Fitting a nanobody to the strands and loops of CheW

The site on CheW, a chemotaxis coupling protein from Alphaproteobacteria, posed a problem of mixed chemistry. Its strands and loops set hydrophobic side chains among charged ones, so a binder had to cover nonpolar surface without burying an unpaired charge. Every complex described here was modelled, and every binding outcome was a prediction drawn from those models rather than a measurement.

Target sequence: MAGAAAFLVVDVAGTGCAVPREAVREILPLPRLWRPPGVPAALAGFFNLGGGAVPVLDLAALFGLSPGADAGRPMIYRHLLLVGEEAPLALLVDRVTDLVTVAQDCVTPVAAGTALNGCVAAEIRLGERLLHGLDVARILLTEERERLDAQTRAAQDRLAEWAA

Starting nanobody: QVQLVESGGGLVQAGDSLRLACAASGIPLFLYSMGWFRQAPGKEREYIARIRWFSGRTYYADSVKGRYTISRDNAKNTAYLQMNSLKPEDTANYYCAAIDISNTSDEPGAWDYWGQGTQVTVSS

Predicted complex (target, then binder):
């Protein structure tokens, strides 16, 4: 019998989410970002990680959650979740609040739907809280990932110009 | 309340190995790096190594690269420093410390939390 599953507990515009630990390679502070013109609304920009440009997706924007233009989200609590094995991608959340291990009976799979841009794979029960368990692979559709890859290559070329 | 408690120090002979441990409590380690410093008599505290808790990624000072290994055990909230091929010059008080992941400084003054230290003495 499989024992327990580990999740990062995050806040996305007031919505409690859980991200599988195994999907996240690193937690990073939010750096200064470059945002070229003409990018999708959910693309917050790019940053330099060890010489490579990494795209940053604002999960609140991706999910259509409205924190408001003046939501007052403090910079010191906002973090990036580094995901992706071949092409790194960073997910911007408002706060990483905990890393927990829950029993399998606290993880209830949910059928694919439209909630949070179709990225919810399960309901996670943590004490009296219910969290949206995210499927990181579903956060972007294949078409969106191809566009993101092209924009990332352009950002990488710009980064190389500044370094030269 | 944040506590870092070192253990594993003692007297050893040159060429021996020794493993230090630092048990942490009261700290959300996934947002921190844990690290080790040492201070020989009459010298300033010297950075040795750090481990980013969440990823397990490690960094070392040049002075100890190849001889020391930092690691951690998530279940025990404990960081380790494995010290091999010890020399009398490694004699020092060894300190565990923690620093927010946003701060990449090796300077002791930048680190947020400290243990009390454990003495390592290497005889020839």
């Amino acid at each position: 019998m499989a024992g327990a599953a580990a999740f990062l507990v995050v806040d996305v515009a007031g919505t409690g989410c859980a991200v599988p630990r195994e999907a996240v390679r690193e937690i990073l502070p939010l750096p200064r970002l470059w945002r070229p013109p003409g990018v999708p609304a959910a693309l917050a920009g790019f940053f330099n990680l060890g010489g490579g440009a990494v795209p940053v997706l604002d999960l609140a924007a991706l999910f259509g959650l409205s924190p408001g233009a003046d939501a007052g989200r403090p910079m010191i609590y906002r973090h990036l979740l580094l995901v992706g094995e071949e092409a790194p991608l960073a997910l911007l959340v408002d706060r990483v609040t905990d890393l927990v291990t829950v029993a399998q009976d606290c993880v209830t799979p949910v059928a694919a739907g439209t909630a949070l841009n179709g990225c919810v794979a399960a309901e996670i029960r943590l004490g009296e809280r219910l969290l949206h368990g995210l499927d990181v692979a579903r956060i972007l559709l294949t078409e969106e990932r191809e566009r993101l890859d092209a924009q990332t290559r352009a950002a990488q070329d710009r980064l190389a110009e500044w370094a030269a | 309340q944040v506590q870092l408690v070192e253990s594993g120090g003692g007297l050893v002979q040159a060429g021996d190995s020794l493993r230090l441990a630092c048990a942490a409590s009261g700290i959300p380690l996934f947002l921190y790096s844990m690290g080790w410093f040492r201070q020989a008599p009459g010298k300033e505290r010297e950075y040795i190594a750090r481990i980013r808790w969440f990823s397990g990624r490690t960094y070392y000072a040049d002075s100890v690269k190849g001889r020391y290994t930092i690691s951690r055990d998530n279940a025990k909230n404990t960081a380790y420093l494995q010290m091999n091929s010890l020399k009398p010059e490694d004699t020092a008080n060894y300190y565990c410390a923690a620093i927010d992941i946003s701060n990449t400084s090796d300077e002791p003054g930048a680190w947020d939390y400290w243990g009390q230290g454990t003495q390592v003495t290497v005889s020839s």

Residues were numbered sequentially along each chain, without an antibody numbering scheme. At the start, the binder's CDR1 lay against target H79, V96, D98 and L99, CDR2 against L8, R21 and the strand through E26, and CDR3 against I27 to P29. Each design changed the baseline, meaning the best binder so far.

The replacement F30->L, in CDR1, scored above the starting baseline. Phenylalanine had rested on target V96, D98 and L99, while leucine kept only D98 and L99, and the binder's F54 lost touch with target R25. A smaller hydrophobic group may have fitted more comfortably, though the contacts alone did not explain the gain. L30 was carried forward.

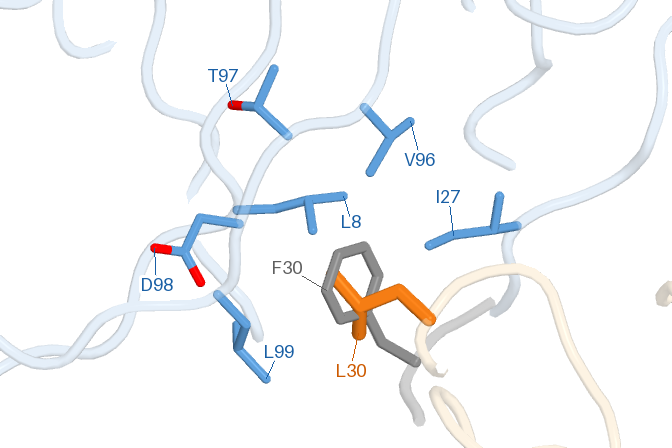
F30->L near target V96, D98 and L99, with the old side chain in gray, the new one in orange and target residues in blue. In every panel, a dashed line is a polar contact in that particular model; the description keeps to bonds found in a majority of the models.

With I101->V in CDR3, computed binding went down sharply. Isoleucine had packed against target I27, L28 and P29. Valine, one carbon shorter, only grazed I27 and P29, and the binder's R52 lost its hydrogen bond to the I27 backbone. Hydrophobic packing depends on close approach, and valine probably lacked the reach.

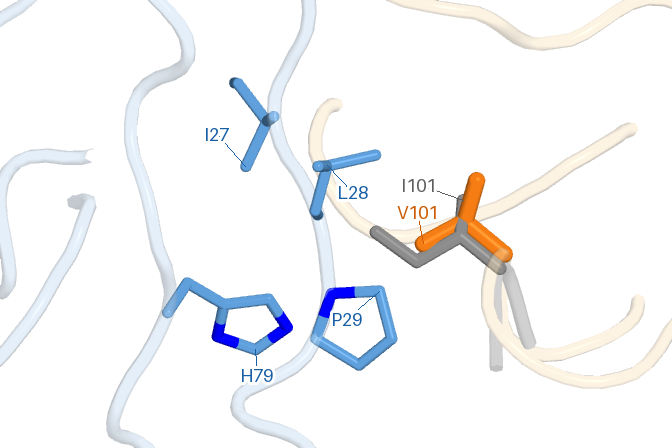
I101->V beside target I27, L28 and P29.

Predicted affinity decreased greatly with F54->W in CDR2. Phenylalanine had nestled among target L8, R21, V24, E26 and I27, its backbone hydrogen-bonded to R21. Tryptophan kept all this, reached L99 and added a hydrogen bond to the V24 backbone. These contacts did not account for the loss, although the larger ring may have strained the fit.

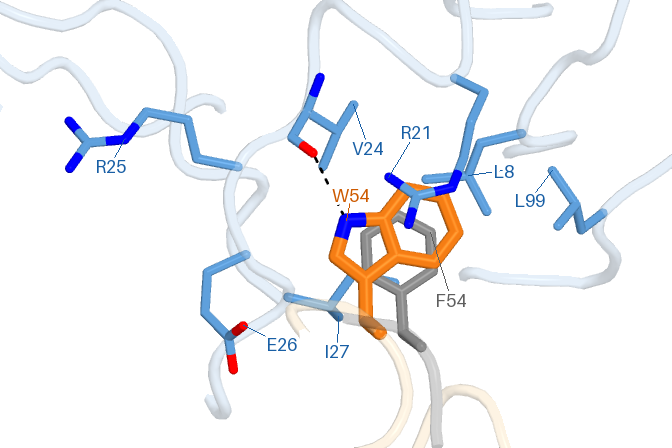
F54->W among target L8, R21, V24, E26, I27 and L99.

S102->G, in CDR3, scored about level with the baseline. Serine had leaned on target P29, which glycine scarcely reached, so that contact apparently contributed little. Serine was retained.

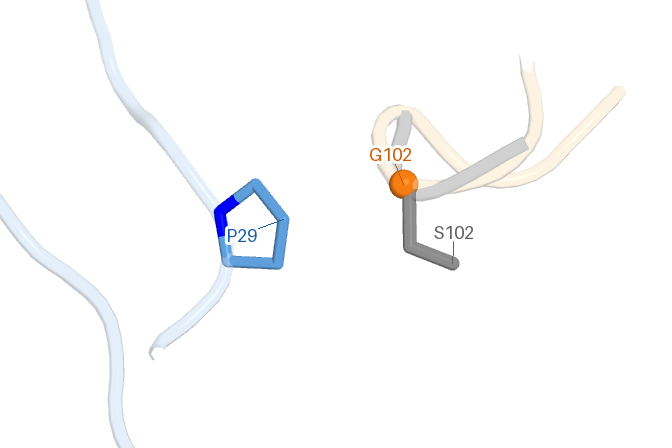
S102->G next to target P29.

The design L31->E + I101->L, spanning CDR1 and CDR3, scored far below the baseline. L31 had lain against target H79, and I101 against I27, L28 and P29, but the variant could not be placed reliably on CheW. Glutamate brought charge to a packing position and leucine moved a side-chain branch, and either could have been responsible.

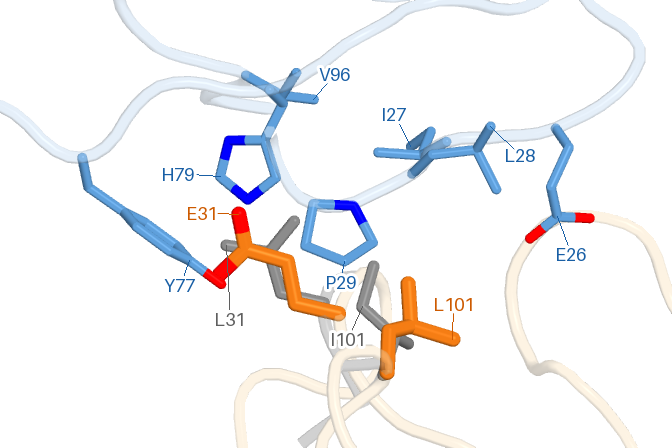
L31->E + I101->L near target I27, L28, P29 and H79.

T58->A in CDR2 left computed binding essentially unchanged. Neither residue made a lasting contact with CheW, consistent with a position outside the interface. The baseline kept threonine.

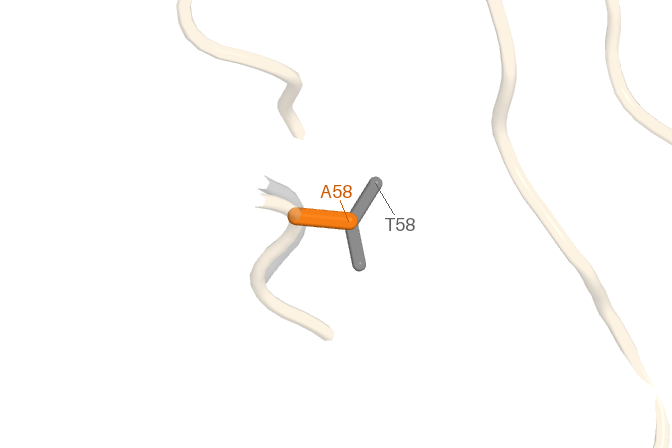
T58->A, with no target residue close enough to be drawn.

Predicted affinity also held steady for R52->K + T58->A, both in CDR2. Arginine had packed against target E26, formed a salt bridge with it and donated a hydrogen bond to the I27 backbone. Lysine preserved only the salt bridge, and A58 again stayed clear of CheW. Arginine's extra contacts thus seemed dispensable, but neither replacement was adopted.

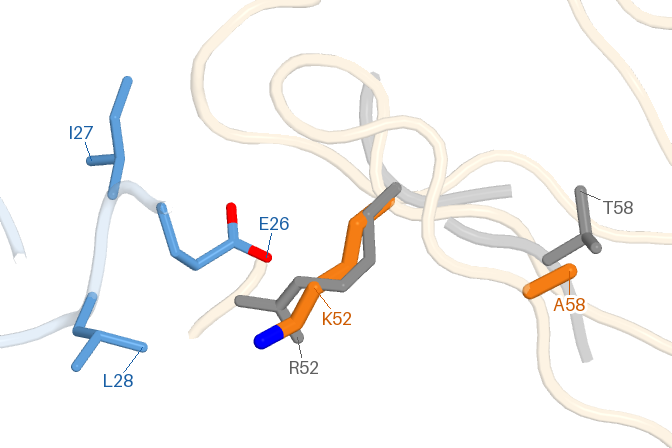
R52->K + T58->A, with target E26, I27 and L28.

For L30->F + R52->S, in CDR1 and CDR2, computed binding went down steeply. L30 had touched target D98 and L99, and R52 had engaged E26 and I27, but now no dependable pose emerged. This design differed from the starting nanobody only by S52, which pointed to serine as the cause, perhaps because it was too short to reach the target strand.

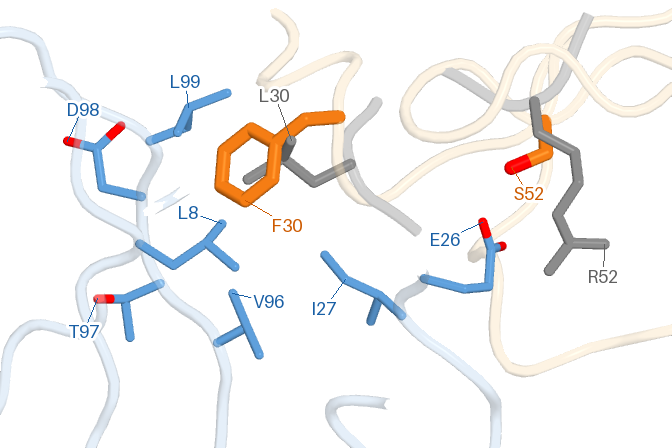
L30->F + R52->S near target E26, I27, D98 and L99.

F54->V in CDR2 scored far below the baseline. The phenylalanine's packing among target L8, R21, V24, E26 and I27 gave way to an uncertain binding position. Valine was hydrophobic but probably too small to fill the space. Together with tryptophan, it suggested a site selective for size and shape.

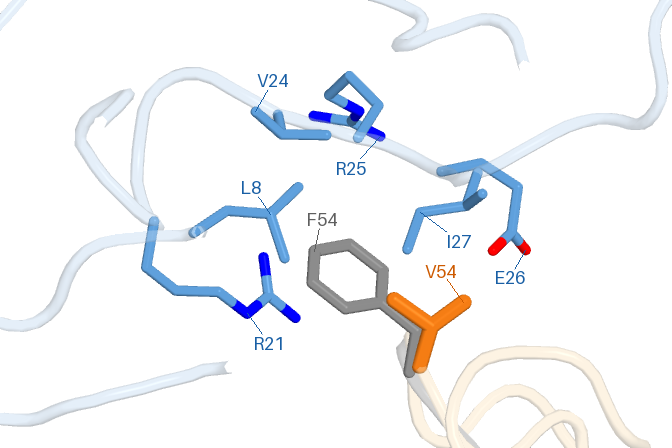
F54->V laid onto the earlier design's pose, among target L8, R21, V24, E26 and I27.

With R52->Y in CDR2, predicted affinity stayed about the same. Tyrosine only brushed target E26, giving up arginine's salt bridge and its hydrogen bond to I27. Positive charge was therefore apparently not required. Arginine, lysine and tyrosine all extend farther than serine, so size may have mattered more. R52 remained in the baseline.

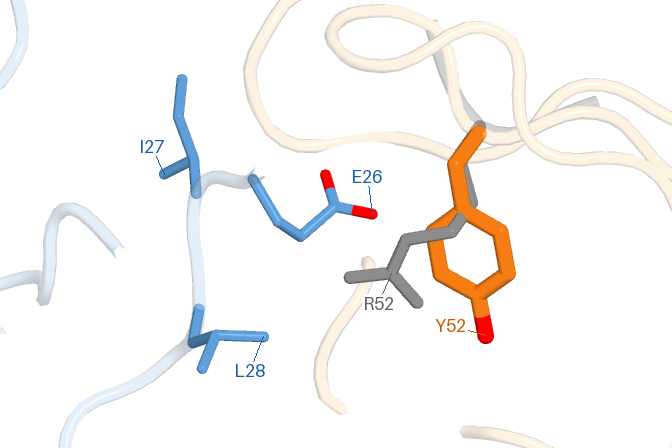
R52->Y beside target E26, I27 and L28.

The CDR2 pair R52->K + F54->D brought a large decrease in predicted affinity. The model settled on no trustworthy arrangement to replace the contacts of R52 with target E26 and I27, or those of F54 around L8 and V24. Since lysine had been tolerated earlier, aspartate was the likelier cause, being small, charged and costly to strip of water among hydrophobic neighbours.

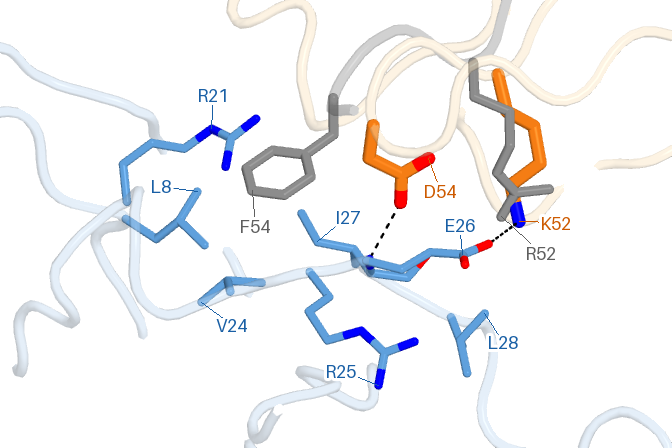
R52->K + F54->D near target L8, R21, V24, E26 and I27.

Computed binding went up with N103->L + A110->P, both in CDR3. Asparagine had made no stable contact, whereas leucine settled against target L28, P29, P31 and F47, and the binder's S102 let go of P29. Covering this nonpolar patch was a plausible source of the gain. Position 110 stayed off the target, but proline could have stiffened the loop, and the two effects were not separated. Both replacements entered the baseline.

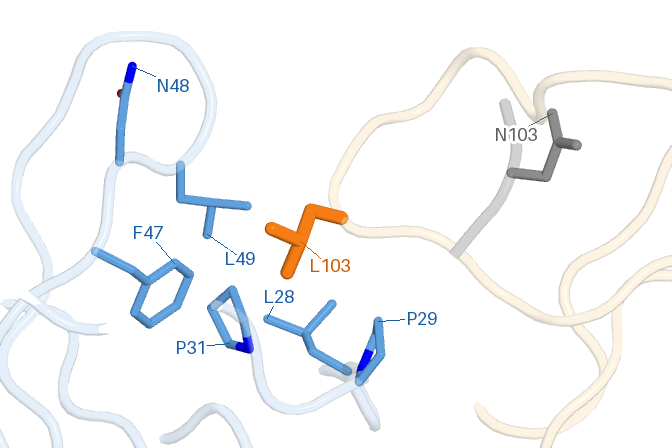
N103->L, with the old binder laid onto the new pose, beside target L28, P29, P31 and F47.

L30->Q + R52->S, in CDR1 and CDR2, scored far below this new baseline. L30 had rested on target D98 and L99, and R52 had paired with E26, but the variant had no convincing pose. The result echoed the earlier serine design, although polar glutamine beside L99 might also have contributed.

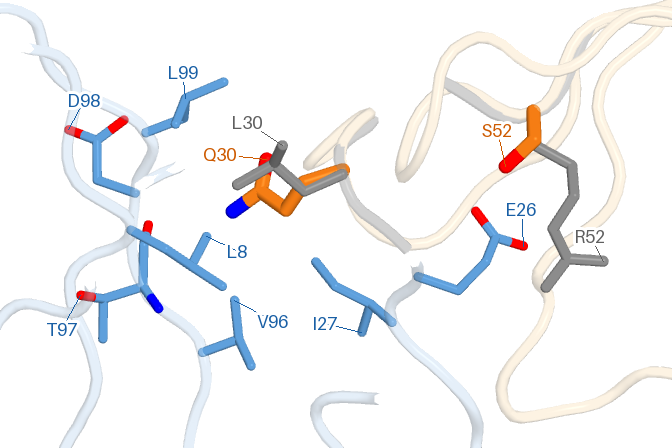
L30->Q + R52->S laid onto the earlier design's pose, near target E26, D98 and L99.

Predicted affinity increased with S33->T + D100->E, in CDR1 and CDR3 respectively. Neither position touched CheW consistently before or after, so the contacts offered no explanation. Each replacement added a carbon while keeping its chemical character, and either might have adjusted the shape of a loop. Both were carried forward.

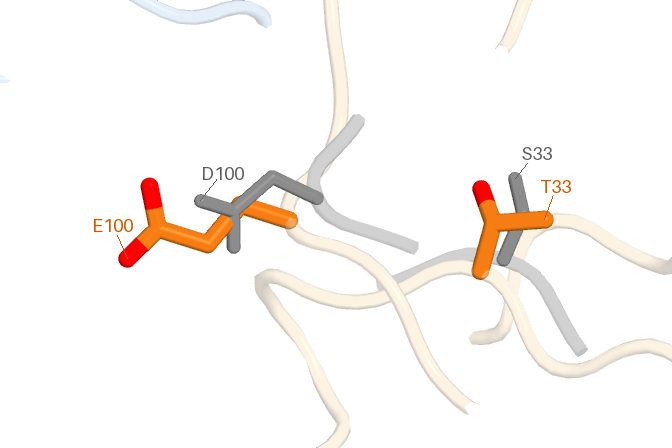
S33->T + D100->E, with no target residue close enough to be drawn.

With L30->V + F54->L, in CDR1 and CDR2, computed binding went down. Position 30 traded target D98 for I27 while keeping L99. L54 retained the phenylalanine's partners and backbone hydrogen bond and also reached L99. Elsewhere, the binder's L31 met target I27 and its N74 met L99. The smaller side chains may have fitted less snugly despite these new contacts, but neither could be blamed alone, and the baseline stood.

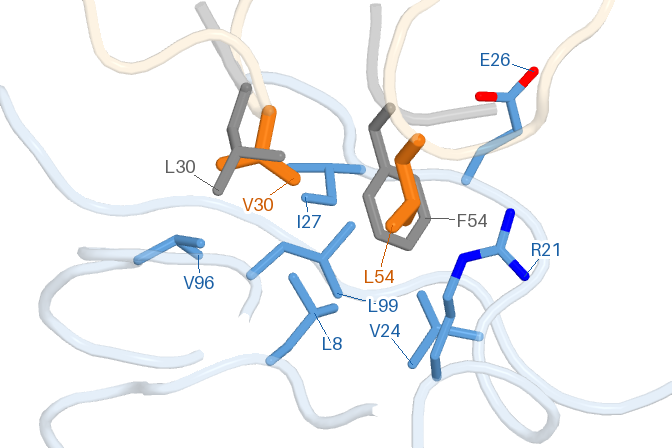
L30->V + F54->L among target L8, R21, V24, I27 and L99.

The best design overall combined F30->L + S33->T + D100->E + N103->L + A110->P. It scored far above the starting nanobody, and its interface was predicted with confidence.

Final nanobody: QVQLVESGGGLVQAGDSLRLACAASGIPLLLYTMGWFRQAPGKEREYIARIRWFSGRTYYADSVKGRYTISRDNAKNTAYLQMNSLKPEDTANYYCAAIEISLTSDEPGPWDYWGQGTQVTVSS

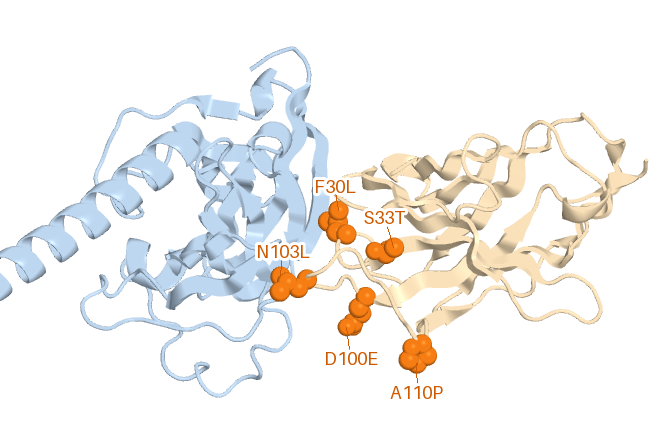
The whole final complex, with CheW in pale blue, the nanobody in pale orange and side chains that differ from the start as orange spheres.

The predictions favored well-fitted hydrophobic side chains along this site. On the binder, these were F54 among target L8, R21, V24, E26 and I27, I101 against I27 to P29, L30 beside D98 and L99, and L31 on H79. L103 covered L28, P31 and F47, though it shared its gain with P110, and the pair T33 and E100 helped without steady contact. Target E26 took a hydrogen bond from the binder's S55 and a salt bridge from R52, where lysine or tyrosine served about as well. The changes to avoid were serine at 52, valine at 101, and tryptophan, valine or probably aspartate at 54. Throughout, the models appeared to reward the size and shape of a side chain more than a longer list of contacts.